# A nanobody against the strand and helices of a FeoA-like domain

An alanine on a β-strand marks this site: it offers its backbone to a binder, while nearby helices present leucines and charged side chains. The target is a ferrous iron transporter FeoA-like domain-containing protein from Chloroflexota. All structures and binding effects here are predicted by computation, and none is an experimental observation.

Target: MIPVAVMNLSMAASGEKVRMVSIQGGHELRKRLADLGLNIGEEVYVIQVACDGPMLLGVKDSRLAIGRGMAHKIMVEPA

Starting nanobody: EVKLVESGGGLVQPGGSLRLSCAASGFTFSNYLMGWYRQTPGKQRDLVAQILNPGNIKYGDSVKGRFTISRDNTKNTVYLQMNSLKPEDTAVYYCARIDVTSSDLDPYWGQGTQVTVSS

Predicted structure:
């Protein structure tokens, strides 16, 4: 069985729409991300990916810059 | 460099109102979570309000319904409208850029502005 390609959000390219499948962190991290609209099952649009800088995400009707380390902790699948 | 400059603090009677402003520079303001924290002597800084662009807002429980956070991305400014002020709101209020990084969140702080609510 070949699974759907699940990847770190940090590996997603500009223009991709992805869905959050898991968060690699504790309960407090998940709660903080939930307050920002970053929940498992939510679709996230990758607006911009800088070479060595933060990623710019679209989540619902908000934009949010996140660090690459945080993006690495968020697992996504193609939406 | 990131710079946050608060203004609008002062002395006010209970039941009064104040509006705090924070002028931001050195970063693309519209892409960042911004907030207000407050600190009384000997205590940790507590979240008062945070705002995402546009309109994802969270308040601390003690200020809900009395305080309103807003932002103007054309002026790189975040505001805190404080109504129905109480003596327990007395604190130094800090503007913050709240970075969403690994589990070690480290807000970039302004210098703070004093708010004193006293008869």

Numbering runs sequentially along each chain and follows no antibody scheme. At the start, the nanobody's Asn31 and Val100 form backbone hydrogen bonds with target Ala65 and Gly67, respectively. Every mutation is made in the best nanobody so far, called the template.

## CDR2 beside the target strand

With glycine in place of Pro54, the design is expected to be a weaker binder. The proline has no steady target contact, yet the variant cannot be placed reliably. Added flexibility may be costly in this version of the loop.

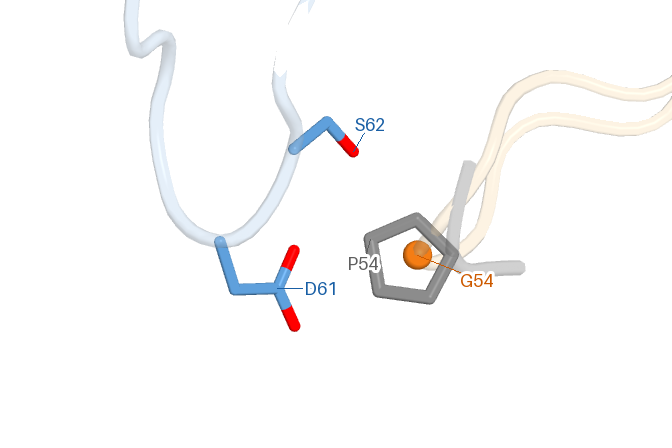
Glycine (orange, new) in place of Pro54 (gray, old), near target Asp61 and Ser62 (blue). Dashes in these pictures mark polar contacts in a single prediction; some don't hold up in repeat predictions, and the text doesn't count them.

Arginine in place of Leu52, with tyrosine in place of Ser103 in CDR3, is expected to give a much weaker binder. Leu52 rests against target Ser62 and Leu64, while Ser103 only grazes target Arg32 and Lys73. No dependable binding mode remains. A charge may suit the leucine's niche poorly, but either mutation could be responsible.

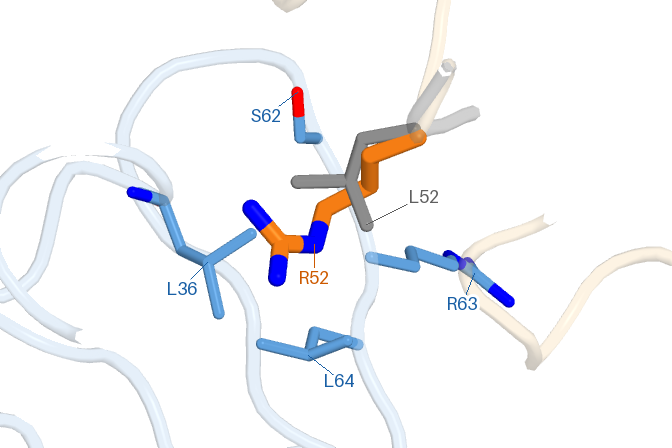
Arginine in place of Leu52, overlaid on the template's pose beside target Leu36, Ser62 and Leu64.

A much weaker binder is also expected from tyrosine in place of Leu52 and arginine in place of Lys58. The template's lysine forms a salt bridge with target Asp35. Arginine keeps the charge, which suggests the bulky tyrosine as the cause, though the complex is too uncertain to tell.

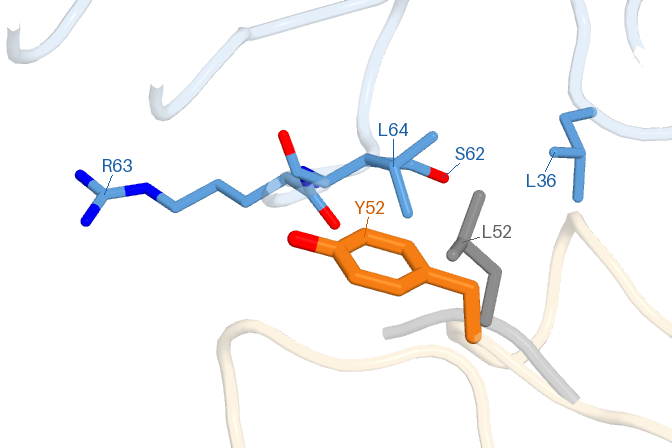
Tyrosine in place of Leu52, overlaid on the template's pose beside target Leu36, Ser62 and Leu64.

The design with lysine in place of Asn53 and tyrosine in place of Leu105 is expected to bind far more weakly. Asn53 brushes target Asp61 and Ser62, and Leu105, in CDR3, lies against target Arg32. Both replacements are larger, but without a credible fit their effects cannot be traced.

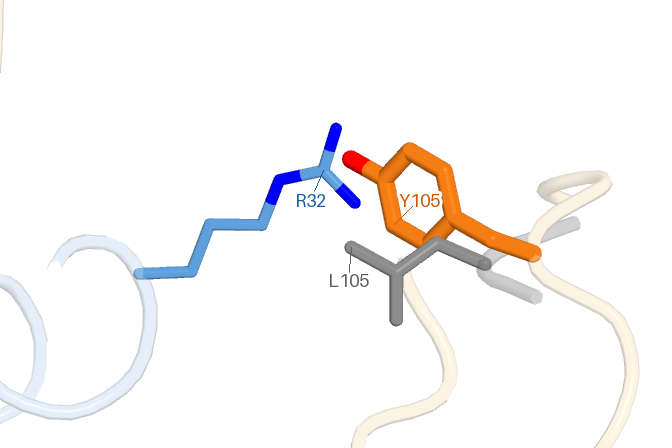
Tyrosine in place of Leu105, superimposed on the template's pose near target Arg32.

Serine in place of Asn53 is expected to make a stronger binder, and this design becomes the template. The asparagine's glancing contact gives way to a hydrogen bond with target Ser62. The shorter side chain probably sets its hydroxyl at a better distance from the strand.

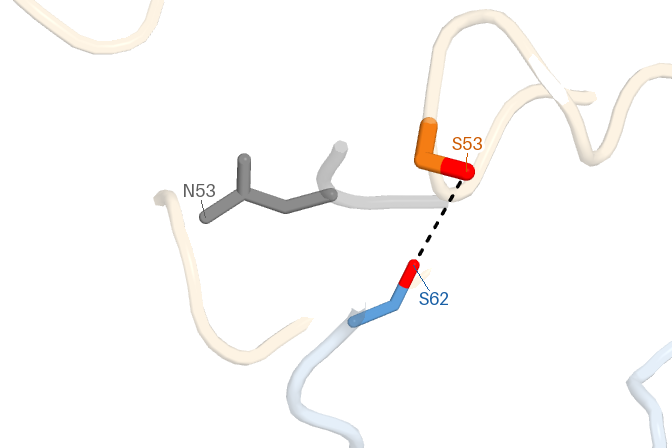
Serine in place of Asn53, beside target Ser62.

## CDR1 and CDR2 along the sheet

With methionine in place of Asn31, in CDR1, a far weaker binder is expected. Asn31 lies against target Leu56 while its backbone pairs with target Ala65. Methionine might seem a good partner for leucine, but the variant finds no convincing position.

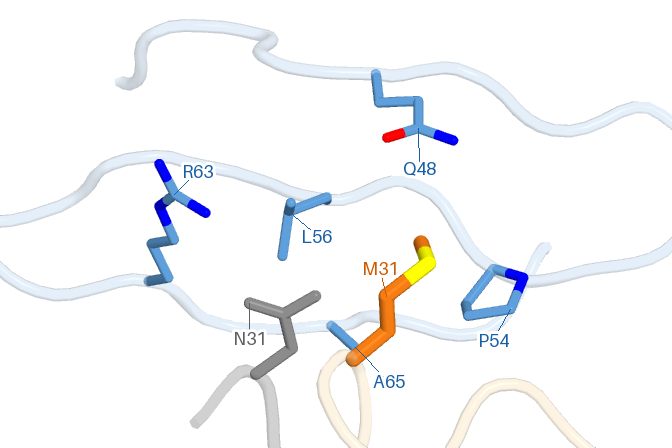
Methionine in place of Asn31, near target Leu56, Arg63 and Ala65.

Serine in place of Asn31 is likewise expected to give a much weaker binder, and its placement is uncertain. Since both a longer nonpolar residue and a shorter polar one fare badly, asparagine's combination of reach and polarity seems to matter beside target Leu56.

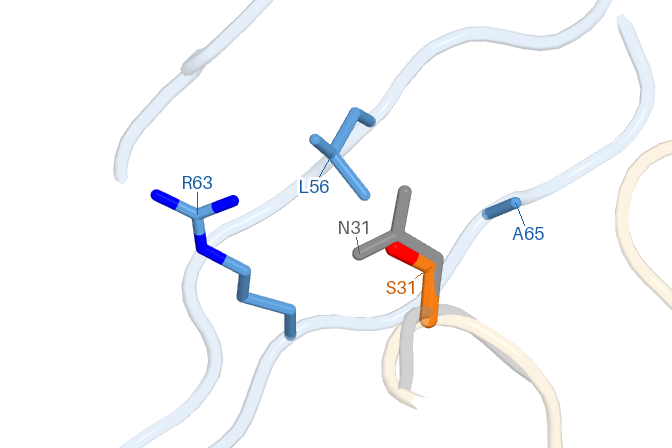
Serine in place of Asn31, overlaid on the template's pose near target Leu56, Arg63 and Ala65.

Phenylalanine in place of Leu52 is expected to make a far weaker binder. The leucine's fit against target Ser62 and Leu64 gives way to an ill-defined complex. This single mutation keeps the position hydrophobic, so size and shape probably matter too.

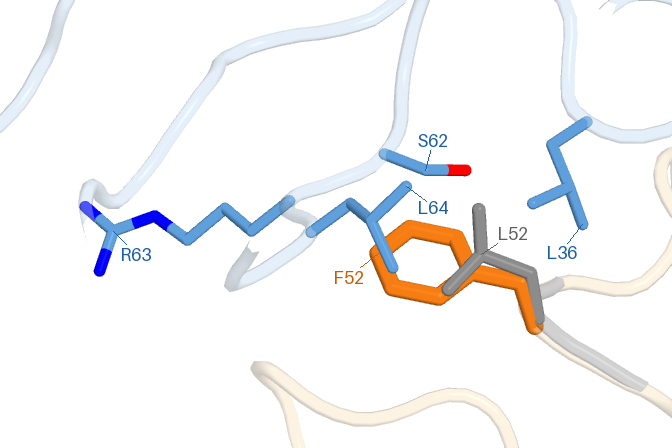
Phenylalanine in place of Leu52, superimposed on the template's pose near target Leu36, Ser62 and Leu64.

## CDR3 and the flanking helices

Combining arginine in place of Tyr32 with isoleucine in place of Asp104 is expected to yield a much weaker binder. In the template, Tyr32 of CDR1 covers target Ala65, and Asp104 of CDR3 forms a salt bridge with target Arg32. Ring and acid disappear together and no reliable arrangement emerges, so neither loss can be singled out.

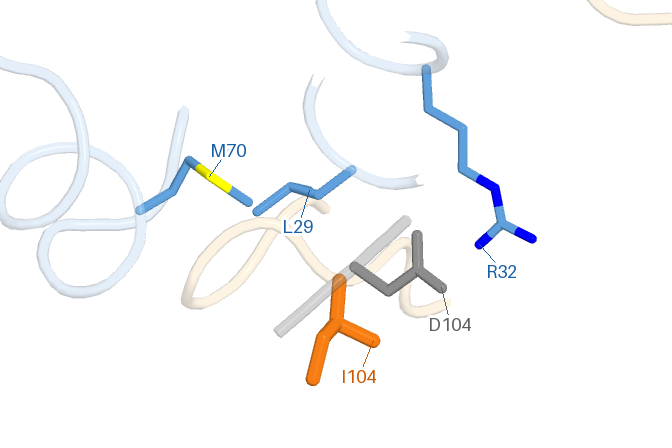
Isoleucine in place of Asp104, overlaid on the template's pose near target Leu29, Arg32 and Met70.

A design with tyrosine in place of Thr101 is expected to be a weaker binder. Threonine skims target Met70, and the larger ring only brushes target Gly67, Gly69 and Met70. The nanobody's Val100 gains contact with target Leu36, so the contacts do not explain the decline.

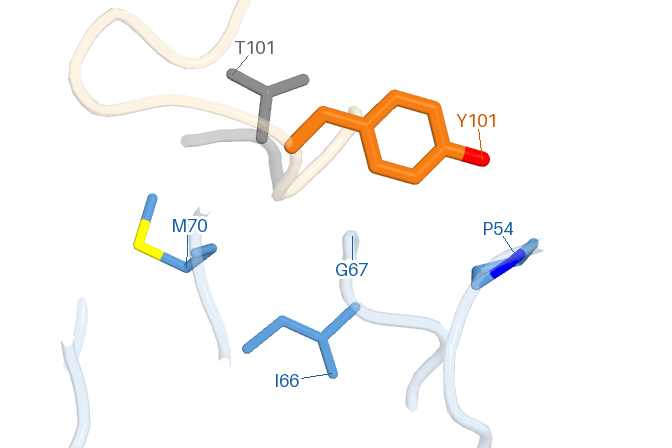
Tyrosine in place of Thr101, near target Ile66, Gly67 and Met70.

## The CDR2 turn

Glutamate in place of Ser53 is expected to produce a far weaker binder. The hydroxyl that bonds to target Ser62 is gone, and the nanobody has no clear placement. A longer, acidic side chain may be repelled by nearby target Asp61.

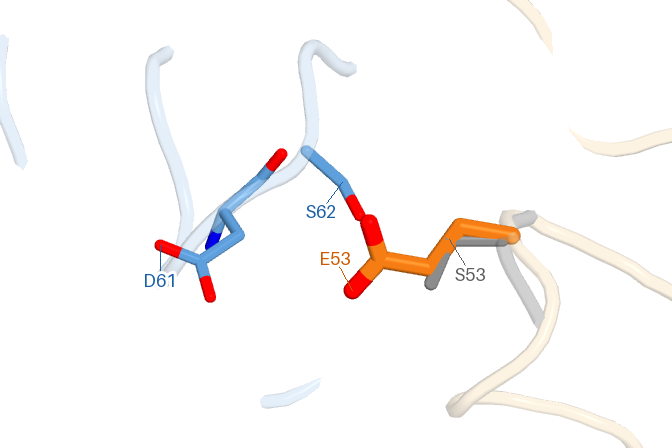
Glutamate in place of Ser53, superimposed on the template's pose beside target Asp61 and Ser62.

With glycine in place of Pro54 and threonine in place of Asn56, the design is expected to be a stronger binder, and both mutations enter the template. Asn56 lies against target Leu36 and bonds to its backbone, whereas Thr56 only grazes target Asp35 and Ser62. In exchange, the Gly54 backbone bonds to target Ser62, Ser53 bonds to the backbone of target Arg63, and Leu52 reaches target Leu36. Glycine alone is unfavorable in the starting design, so any benefit from it apparently depends on Ser53, Thr56 or both.

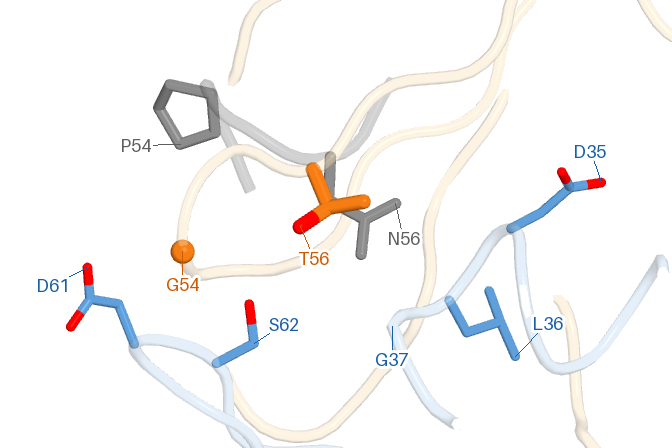
Glycine in place of Pro54 and threonine in place of Asn56, near target Asp35, Leu36 and Ser62.

A much weaker binder is expected with leucine in place of Gly54. Glycine brings its backbone within bonding distance of target Ser62, while the leucine variant has no trustworthy fit. The turn may lack room for a bulky side chain.

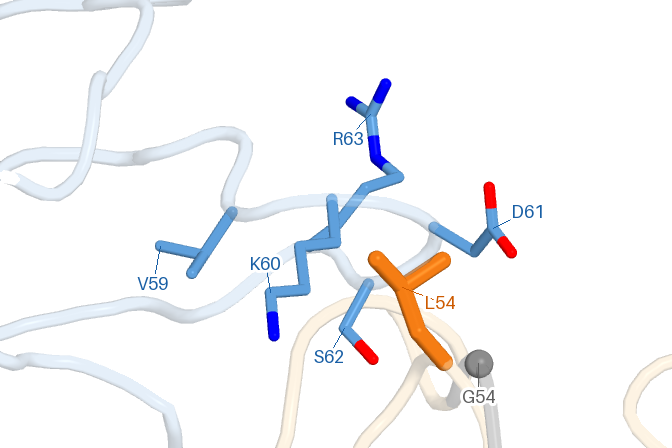
Leucine in place of Gly54, overlaid on the template's pose near target Lys60, Asp61 and Ser62.

## The hydrophobic center and its polar rim

Tryptophan in place of the nanobody's Leu33, together with tyrosine in place of Val100, is expected to make a far weaker binder. The leucine meets target Leu36, and the valine nestles against target Ile66 and Met70. The variant has no well-defined position, perhaps because one or both rings overfill the center.

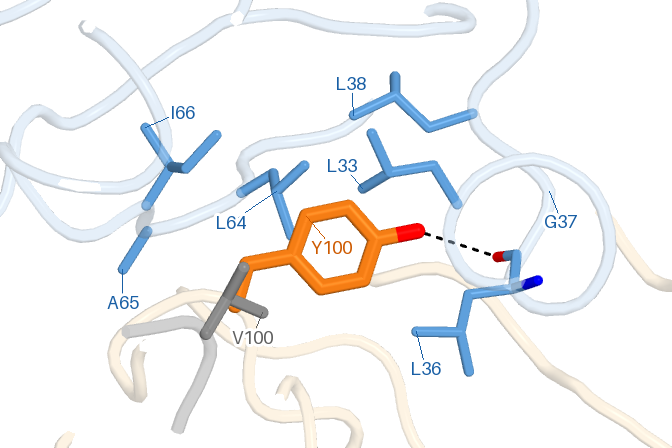
Tyrosine in place of Val100, near target Leu33, Leu36, Leu64 and Ile66.

Glycine in place of Asp104 is expected to give a much stronger binder and is carried forward. The salt bridge to target Arg32 is lost, Gly104 merely brushes target Leu29, and the nanobody's Lys58 now sits near the like charge of target Arg32. These contacts do not account for the gain. Glycine may let CDR3 adopt a less strained shape.

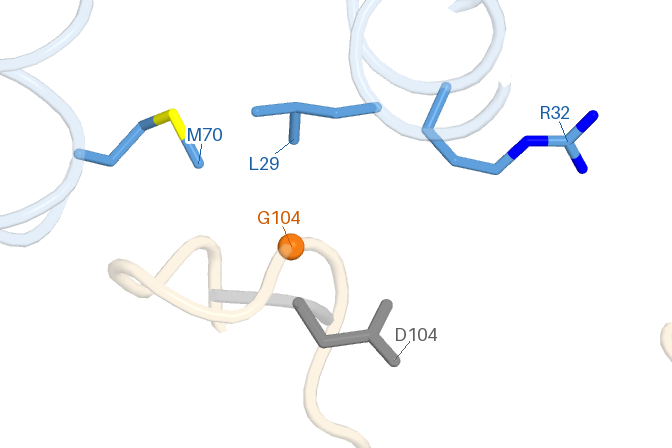
Glycine in place of Asp104, near target Leu29, Arg32 and Met70.

With asparagine in place of Ser53, the design is expected to be a much weaker binder. Position 53 still bonds to the backbone of target Arg63, now through its own backbone, and Leu52 gains contact with target Leu64. However, the hydrogen bonds from Asn31 to target Arg63 and from Gly54 to target Ser62 vanish, suggesting that the larger residue shifts its neighbors.

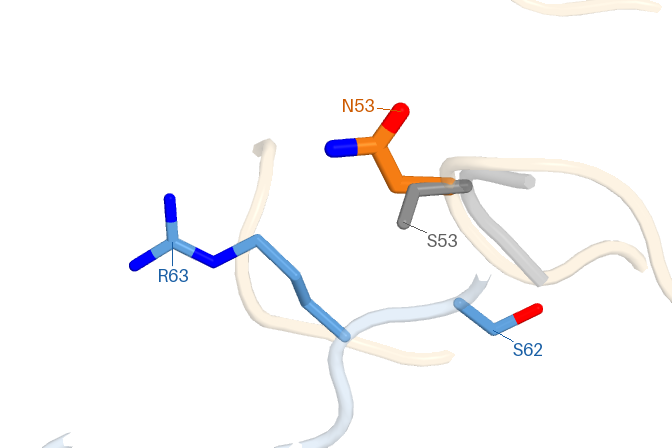
Asparagine in place of Ser53, beside target Ser62 and Arg63.

## The interface as a whole

The best design carries Ser53, Gly54, Thr56 and Gly104. It is expected to be a much stronger binder than the starting nanobody, and its interface is predicted with confidence.

Final nanobody: EVKLVESGGGLVQPGGSLRLSCAASGFTFSNYLMGWYRQTPGKQRDLVAQILSGGTIKYGDSVKGRFTISRDNTKNTVYLQMNSLKPEDTAVYYCARIDVTSSGLDPYWGQGTQVTVSS

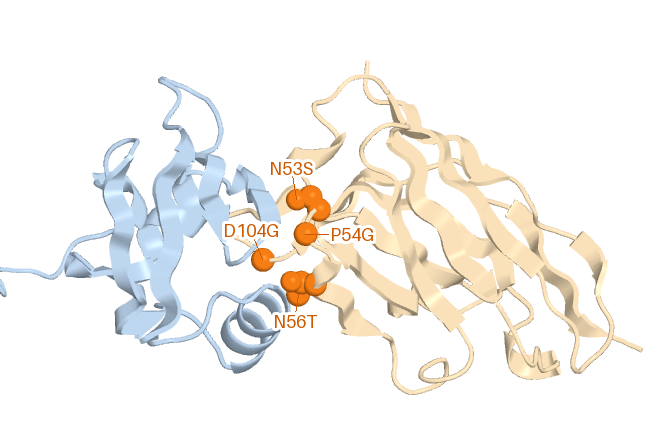
The final complex, with the target pale blue, the nanobody pale orange and side chains that differ from the start as orange spheres.

The predictions favor a binder that pairs with the target's backbone, through Asn31 at target Ala65 and Val100 at target Gly67. Medium-sized aliphatic side chains supply much of the packing: the nanobody's Leu33 and Leu52 on target Leu36, Val100 on target Ile66 and Met70, and Leu105 on target Arg32. The nanobody's Tyr32 covers target Ala65, its Lys58 pairs with target Asp35, and its Ser102 backbone bonds to target Lys73, though these three are never tested alone.

In the binder's loops, the predictions favor small residues: serine at 53, glycine at 54 in the company of Ser53 and Thr56, and glycine at 104 even at the cost of a salt bridge. They disfavor aromatic rings at 52 and 101, larger side chains at 53 and 54, and methionine or serine at 31.